# Mutating a nanobody against nitrate reductase

The target is nitrate reductase from Hyphomicrobiales, possibly a single domain of it: MTKFDNPFAPKFSRLKVKSSEIKGWVRELLSLPDDTPITVAELACRDEGCPDIETVIGVLEPDKPIVKFRLHSTMTEVTKSAVAEATGTKV

The starting nanobody, numbered sequentially along its chain, is: QVQLVESGGALVQPGGSLRLSCAASGFTVSNSLMRWYRQAPGKEREWVAGINSGRGSTKYEDSVKGRFTISRDDARNTVYLQMNSLKPEDTAVYYCAKKPNLYDDENGSYWGQGTQVTVSS

The predicted pose of the binder on its target:
């Protein structure tokens, strides 16, 4: 833990923490091994009528096509319930 | 099974108001991008309003901005479109739509069956 927290820490630092949390949920919900790569990124939402941002989750299992899930919110708004529903799992 | 059922369409006079409902089942509306579209006879379906997941940021097509309001009731798993100051050009079948969560090259949508709104004297 740092001795001084910068109250203006860059946005990418907060997103990295949230990203790790989302990856943890995905790994748990899909029962993925610890070494399965998972990506989480915010993208500009390009769907017609989408107000702002979507969060895209990628799961890169060996010898399988990459599977991507989209959540139509910012990363910080993503909940475990939303991830479970997006991946077709129940909490 | 994702299902969307629109209701509340009616015949109304110009200047009137109407509230459309979209009852959803098989998913949680607050976890999804929910949108209203409309289609007049002989025309392409056009987007009207959208509400994002989470805190519910909204966006509106320019011709309805200030007159229509999209909202949701998470406890009832229902999306609404409040339509005020209705004009004859708002006459259309109104559809509620949900975007799928599985990402692919050609994004489909889940659609309801629609509800007819007619604005006429």
């Amino acid at each position: 833990m740092t001795k001084f927290d910068n109250p203006f820490a860059p946005k990418f630092s907060r997103l990295k923490v949230k990203s790790s949390e989302i990856k943890g949920w995905v790994r748990e919900l899909l029962s993925l091994p610890d070494d399965t790569p998972i990506t989480v990124a915010e993208l500009a939402c390009r769907d017609e009528g989408c107000p702002d941002i979507e969060t895209v989750i990628g799961v890169l299992e060996p010898d399988k096509p990459i599977v991507k899930f989209r959540l139509h919110s910012t990363m910080t708004e993503v909940t475990k319930s939303a991830v479970a529903e997006a991946t077709g799992t129940k909490v | 099974q994702v299902q969307l059922v629109e209701s509340g369409g009616a015949l109304v006079q110009p200047g009137g108001s109407l509230r459309l409902s979209c009852a959803a089942s098989g998913f949680t509306v607050s976890n999804s991008l929910m949108r209203w579209y409309r289609q007049a006879p002989g025309k392409e379906r056009e987007w009207v309003a959208g509400i994002n997941s989470g805190r519910g940021s909204t966006k509106y097509e320019d011709s309805v901005k200030g007159r229509f309001t999209i909202s949701r009731d998470d406890a009832r798993n229902t999306v609404y479109l409040q339509m005020n100051s209705l004009k004859p050009e708002d006459t259309a079948v109104y559809y509620c739509a949900k975007k799928p969560n599985l990402y692919d090259d050609e994004n489909g949508s889940y659609w309801g069956q629609g509800t007819q709104v007619t604005v006429s004297s």

All structures and outcomes here are computed predictions, with no measurement of binding behind them.

## Round 1: His31, Pro57 and Ile102

With histidine in place of Asn31, proline in place of Ser57 and isoleucine in place of Leu102, predicted binding is unchanged. His31 in CDR1 keeps the hydrogen bond to target Glu85, Pro57 still rests on target Pro51, and Ile102 on target Phe69. Some added packing brings no net gain, so the start remains the running best.

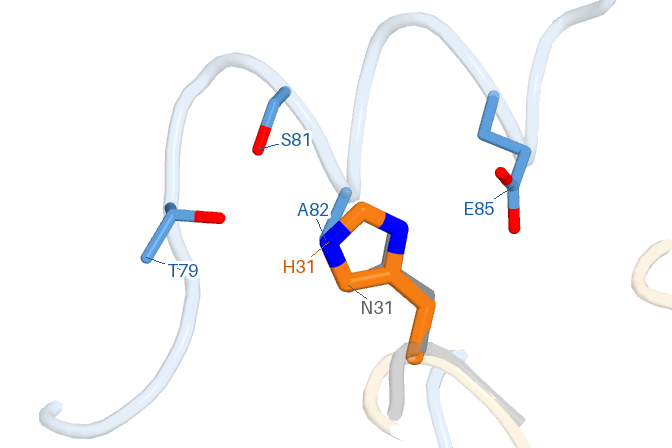
Histidine (orange) in place of Asn31 (gray), with target Ser81, Ala82 and Glu85 (blue). Dashes in these pictures mark polar contacts in a single prediction; a bond that most other predictions lack is treated as absent in the text.

## Round 2: Ser101

Serine in place of Asn101 is predicted to be neutral. This CDR3 residue loses its side-chain hydrogen bond to the backbone of target Arg70, but their main chains stay paired, which may be what matters.

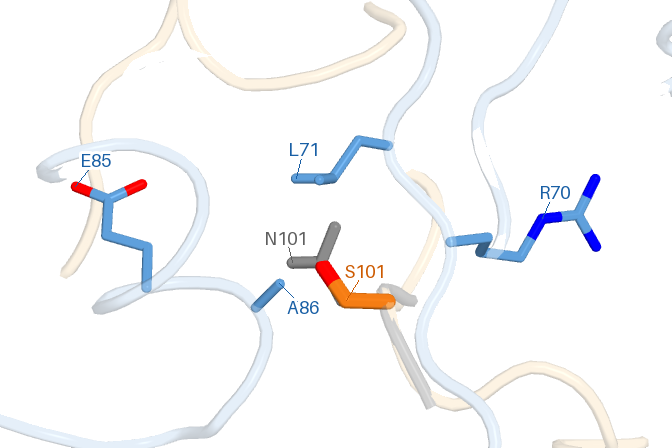
Serine in place of Asn101, beside target Arg70 and Ala86.

## Round 3: Ser31 and Ser55

Serine in place of both Asn31 and Arg55 is predicted to impair binding. Ser31 loses the hydrogen bond to target Glu85, while Ser55 in CDR2 trades a salt bridge with target Glu77 for a backbone hydrogen bond. Serine is probably too short to reach these glutamates, and either loss could be responsible.

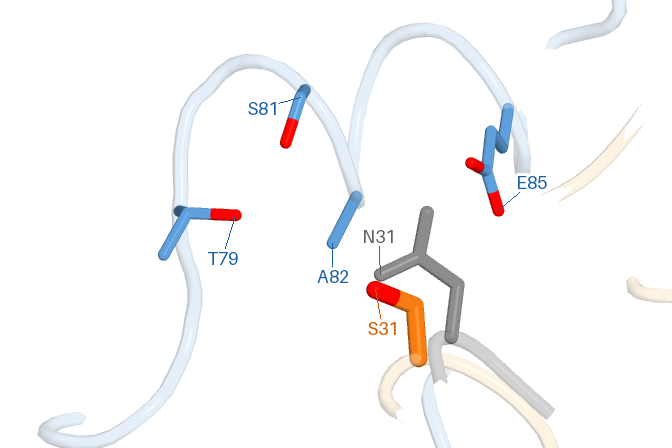
Serine in place of Asn31, near target Ala82 and Glu85.

## Round 4: Val102

Valine in place of Leu102 leaves predicted binding unchanged. Like leucine and isoleucine, it lies against target Phe69, which seems content with several aliphatic partners.

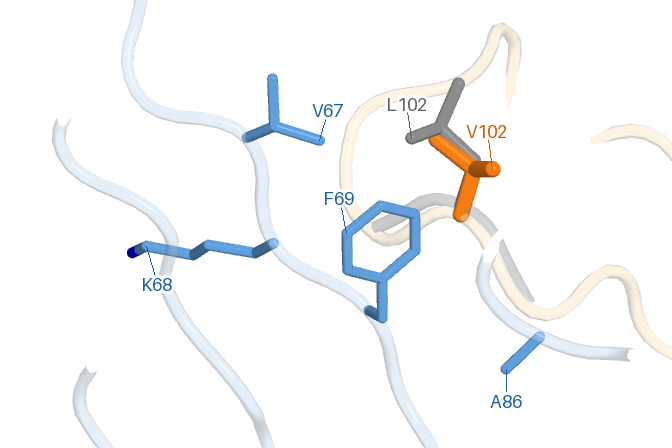
Valine in place of Leu102, beside target Phe69.

## Round 5: Tyr31 and Tyr59

With tyrosine in place of both Asn31 and Lys59, the nanobody is predicted to bind more weakly. Tyr31 lies along the target helix but loses the hydrogen bond to its Glu85. Tyr59 leaves target Gly49 and bonds to target Asp52, while binder Ser57 comes off target Pro51. Either mutation could carry the cost.

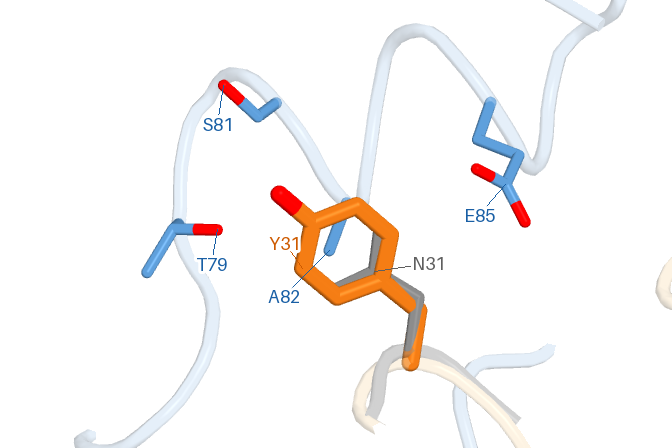
Tyrosine in place of Asn31, with target Ser81, Ala82 and Glu85.

## Round 6: Lys35 and Glu101

Lysine in place of Arg35, together with glutamate in place of Asn101, is predicted to be neutral. Lys35 still donates a hydrogen bond to the backbone of target Glu48, and Glu101 preserves the main-chain pairing with target Arg70.

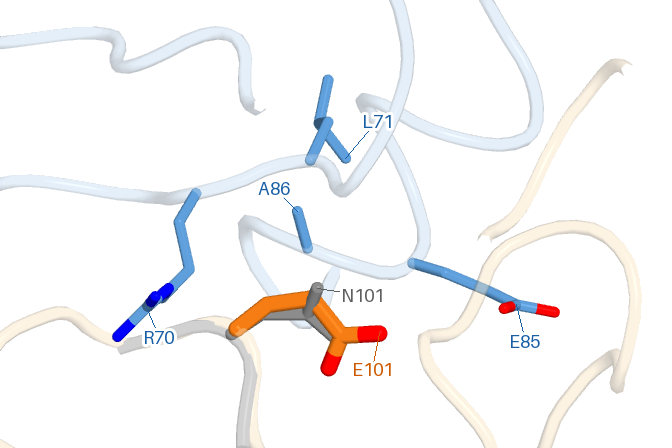
Glutamate in place of Asn101, near target Arg70 and Ala86.

## Round 7: Arg99

Arginine in place of Lys99 is predicted to improve binding. This CDR3 residue keeps its salt bridge to target Asp47 and its contact with target His72, and now also lies against target Arg70. Flat guanidinium groups can stack despite their like charges, which may explain the gain. This variant becomes the running best.

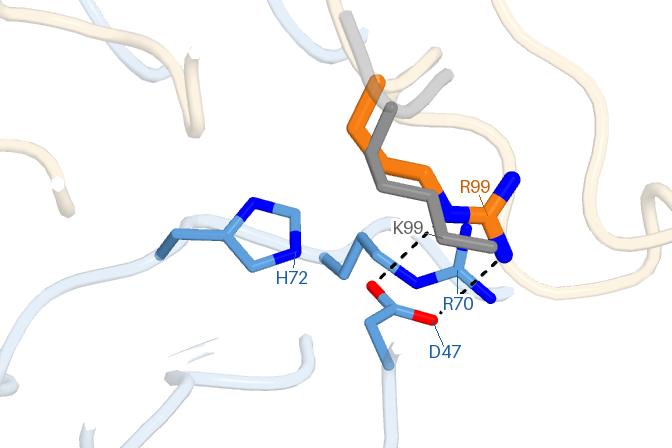
Arginine in place of Lys99, among target Asp47, Arg70 and His72.

## Round 8: Gly53 and Tyr99

With glycine in place of Ser53 and tyrosine in place of Arg99, the modelled interface improves. Gly53 gives up a side-chain hydrogen bond to target His72 but retains the main-chain one. Tyr99 keeps arginine's packing partners and hydrogen-bonds to target Asp47. Removing a positive charge beside target Arg70 plausibly helps, though neither mutation is tested alone. Both are carried forward.

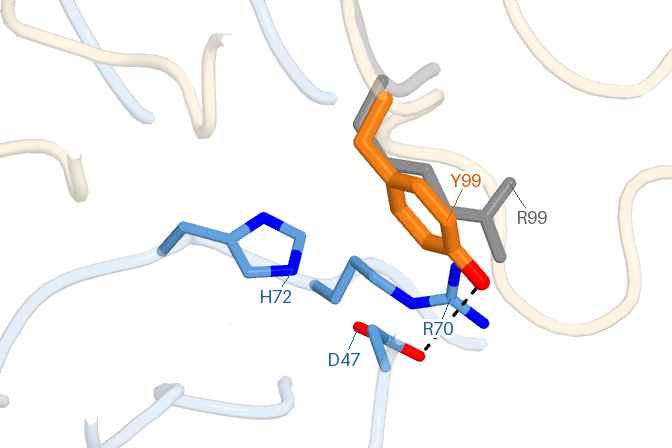
Tyrosine in place of Arg99, among target Asp47, Arg70 and His72.

## Round 9: Phe31, Glu99 and Tyr101

The variant with phenylalanine in place of Asn31, glutamate in place of Tyr99 and tyrosine in place of Asn101 is predicted to bind more tightly. Phe31 covers the target helix and pairs its backbone with target His72. Glu99 forms a salt bridge with target Arg70, although it sits near the like charge of target Asp47.

Tyr101 reaches target Leu71 and supplies the hydrogen bond to target Glu85 that position 31 gives up. That handover may explain why an aromatic residue at 31 is accommodated here, in contrast to round 5. All three mutations enter the running best, their separate contributions unknown.

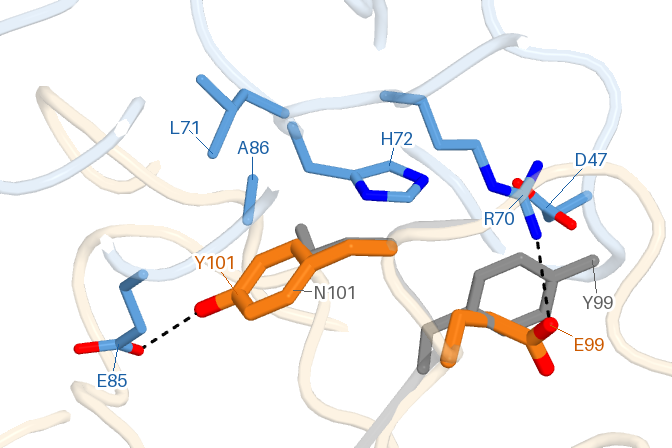
Tyrosine in place of Asn101 and glutamate in place of Tyr99, with target Asp47, Arg70 and Glu85.

## Round 10: Ala35 and Asn99

With alanine in place of Arg35 and asparagine in place of Glu99, predicted binding is greatly reduced. Ala35 cannot bond to the backbone of target Glu48, and Asn99 exchanges the salt bridge with target Arg70 for a hydrogen bond to target Asp47. Binder Phe31 also loses its pairing with target His72, suggesting that the disturbance spreads.

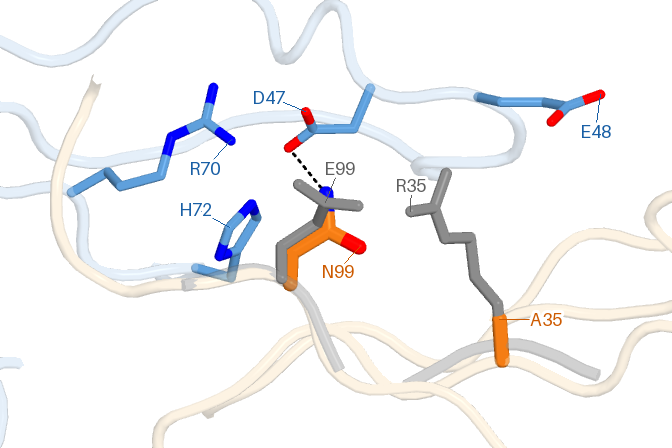
Asparagine in place of Glu99 and alanine in place of Arg35, with target Asp47, Glu48 and Arg70.

## Round 11: Leu58

Leucine in place of Thr58 is predicted to be neutral. Both side chains only graze target Pro51, and the running best keeps threonine.

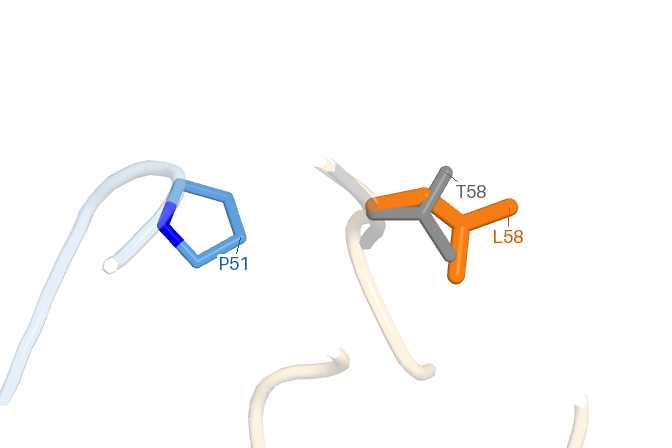
Leucine in place of Thr58, near target Pro51.

## Round 12: Tyr31, Ile33 and Arg58

With tyrosine in place of Phe31, isoleucine in place of Leu33 and arginine in place of Thr58, the modelled interface deteriorates sharply. Tyr31 reproduces phenylalanine's contacts, and Arg58 finds no lasting partner. Ile33 shifts its packing from target Asp47 to Pro51, and binder Tyr37 loses a hydrogen bond to target Glu48. Beta branching may fit this target loop poorly, but the contacts hardly explain so large a drop.

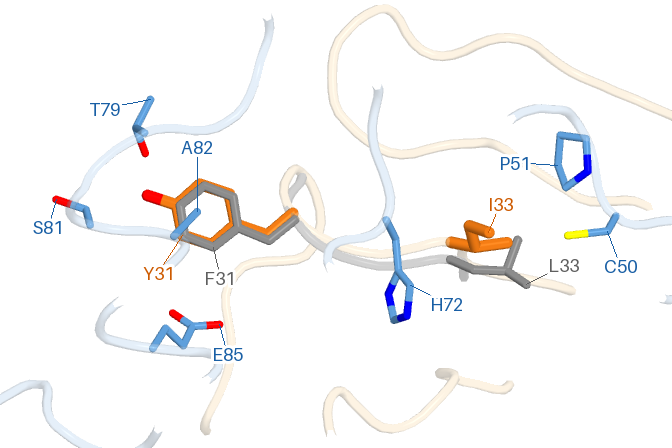
Tyrosine in place of Phe31 and isoleucine in place of Leu33, with target Cys50, His72 and Glu85.

## Round 13: Ser33 and Leu54

Serine in place of Leu33, combined with leucine in place of Gly54, is predicted to be strongly deleterious. Ser33 still touches target His72 but lets go of target Asp47 and Cys50, while position 54 remains peripheral. The nanobody shifts, and its Phe31, Tyr37 and Asn52 lose hydrogen bonds. Lost hydrophobic bulk is a likely cause, though glycine's flexibility could matter too.

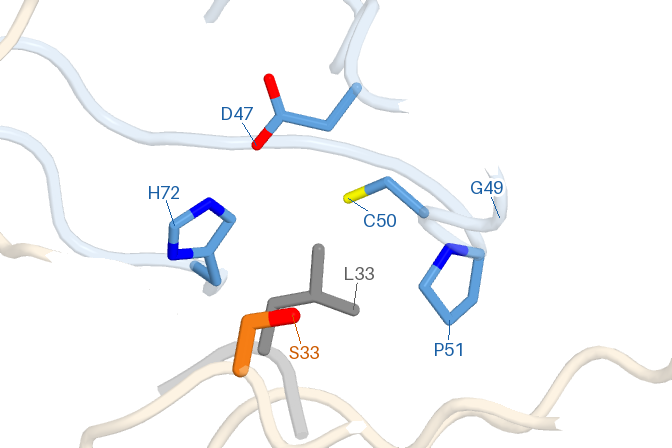
Serine in place of Leu33, with target Asp47, Cys50 and His72.

## Round 14: Phe50, Phe52 and Glu100

With phenylalanine in place of both Gly50 and Asn52, and glutamate in place of Pro100, the nanobody is predicted to bind far more weakly. It cannot be placed reliably, so its new contacts are unknown. Binder Asn52 normally hydrogen-bonds to target Asp52 and the backbone of target Ile53, which a phenyl ring cannot do, but any of the mutations may contribute.

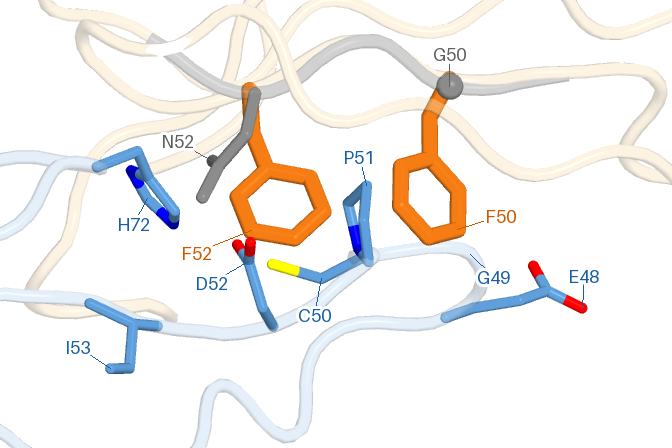
Phenylalanine in place of Asn52 and Gly50, overlaid on the earlier pose near target Gly49, Pro51 and Asp52.

## Round 15: Asn55

Asparagine in place of Arg55 is predicted to impair binding severely, and no dependable binding mode emerges. In the running best, Arg55 forms salt bridges with target Asp52 and Glu77. A short, neutral side chain presumably cannot tie these acids together, in keeping with serine in round 3.

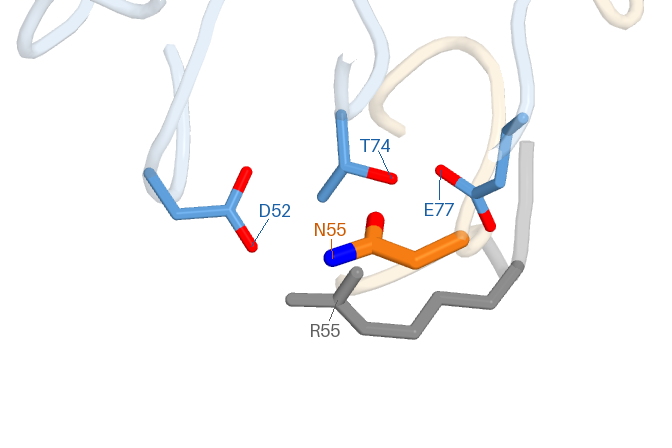
Asparagine in place of Arg55, overlaid on the earlier pose near target Asp52 and Glu77.

## Round 16: Arg50

Arginine in place of Gly50 greatly reduces predicted binding and leaves the nanobody's placement uncertain. The glycine just brushes target Gly49 and Pro51, so there may be no room for a large side chain. That would also fit phenylalanine in round 14.

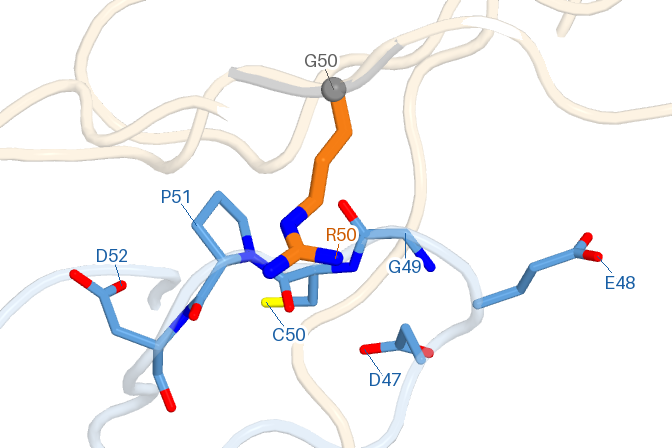
Arginine in place of Gly50, overlaid on the earlier pose near target Gly49 and Pro51.

## Round 17: Asp52, Ser100 and Asp101

Aspartate in place of both Asn52 and Tyr101, with serine in place of Pro100, is predicted to be highly deleterious. There is no trustworthy complex to inspect. In the earlier arrangement, the new carboxylates would face target Asp52 and Glu85, so repulsion may replace hydrogen bonding. Losing proline could also loosen CDR3.

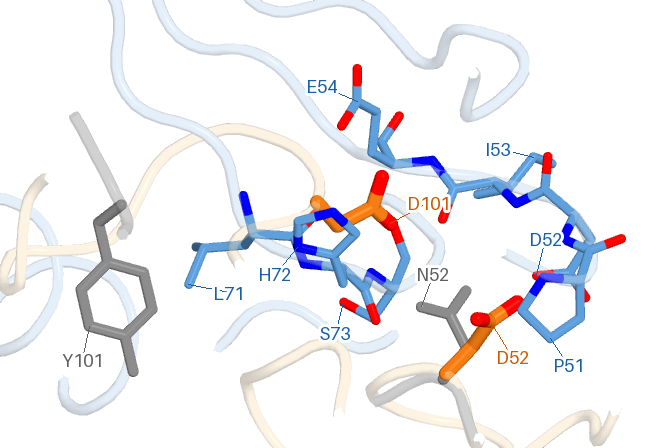
Aspartate in place of Tyr101 and Asn52, overlaid on the earlier pose near target Asp52, Leu71 and His72.

## Round 18: Arg103

With arginine in place of Tyr103, predicted binding is essentially unchanged. Contact with target Val56 goes and a positive charge approaches target Lys68, but the backbone pairing with that lysine survives, as does packing against it and target Arg70. The main chain appears to matter most here, and tyrosine stays.

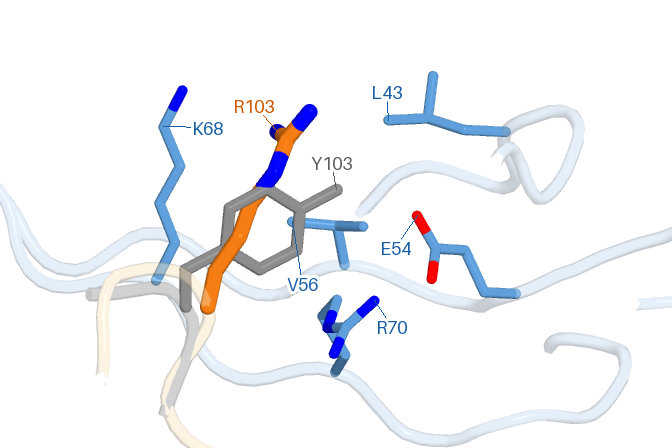
Arginine in place of Tyr103, with target Val56, Lys68 and Arg70.

## The final design

The best design overall comes from round 9: QVQLVESGGALVQPGGSLRLSCAASGFTVSFSLMRWYRQAPGKEREWVAGINGGRGSTKYEDSVKGRFTISRDDARNTVYLQMNSLKPEDTAVYYCAKEPYLYDDENGSYWGQGTQVTVSS

It has phenylalanine in place of Asn31, glycine in place of Ser53, glutamate in place of Lys99 and tyrosine in place of Asn101. Its interface is modelled with confidence, and it is predicted to bind far more tightly than the start.

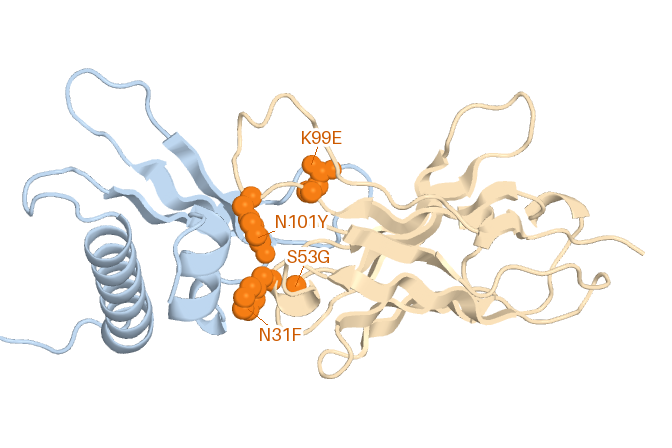
The final complex, with the target pale blue, the nanobody pale orange and the side chains that differ from the start as orange spheres.

## What this target wants from a binder

Against the target's acidic loop from Asp47 to Asp52, the predictions favor a binder with leucine at 33, a long hydrogen-bond donor such as arginine or lysine at 35, glycine at 50 and a neutral amide at 52. Binder Arg55 links that loop to target Glu77. Single mutations support binder Gly50 and Arg55, while the other preferences are inferred from combinations.

Along the target's strand and helix, they favor binder Phe31, Glu99 and Tyr101 as a set, giving aromatic cover for the helix, a counter-charge for target Arg70 and a donor for target Glu85. Backbone pairing through binder positions 53, 101 and 103 is worth preserving, whereas the side chains at 58, 102 and 103 tolerate the changes tried.

The predictions argue against bulk at binder position 50 and a short, neutral residue at 55. More tentatively, they disfavor serine or isoleucine at 33, alanine at 35, and an aromatic or acidic residue at 52.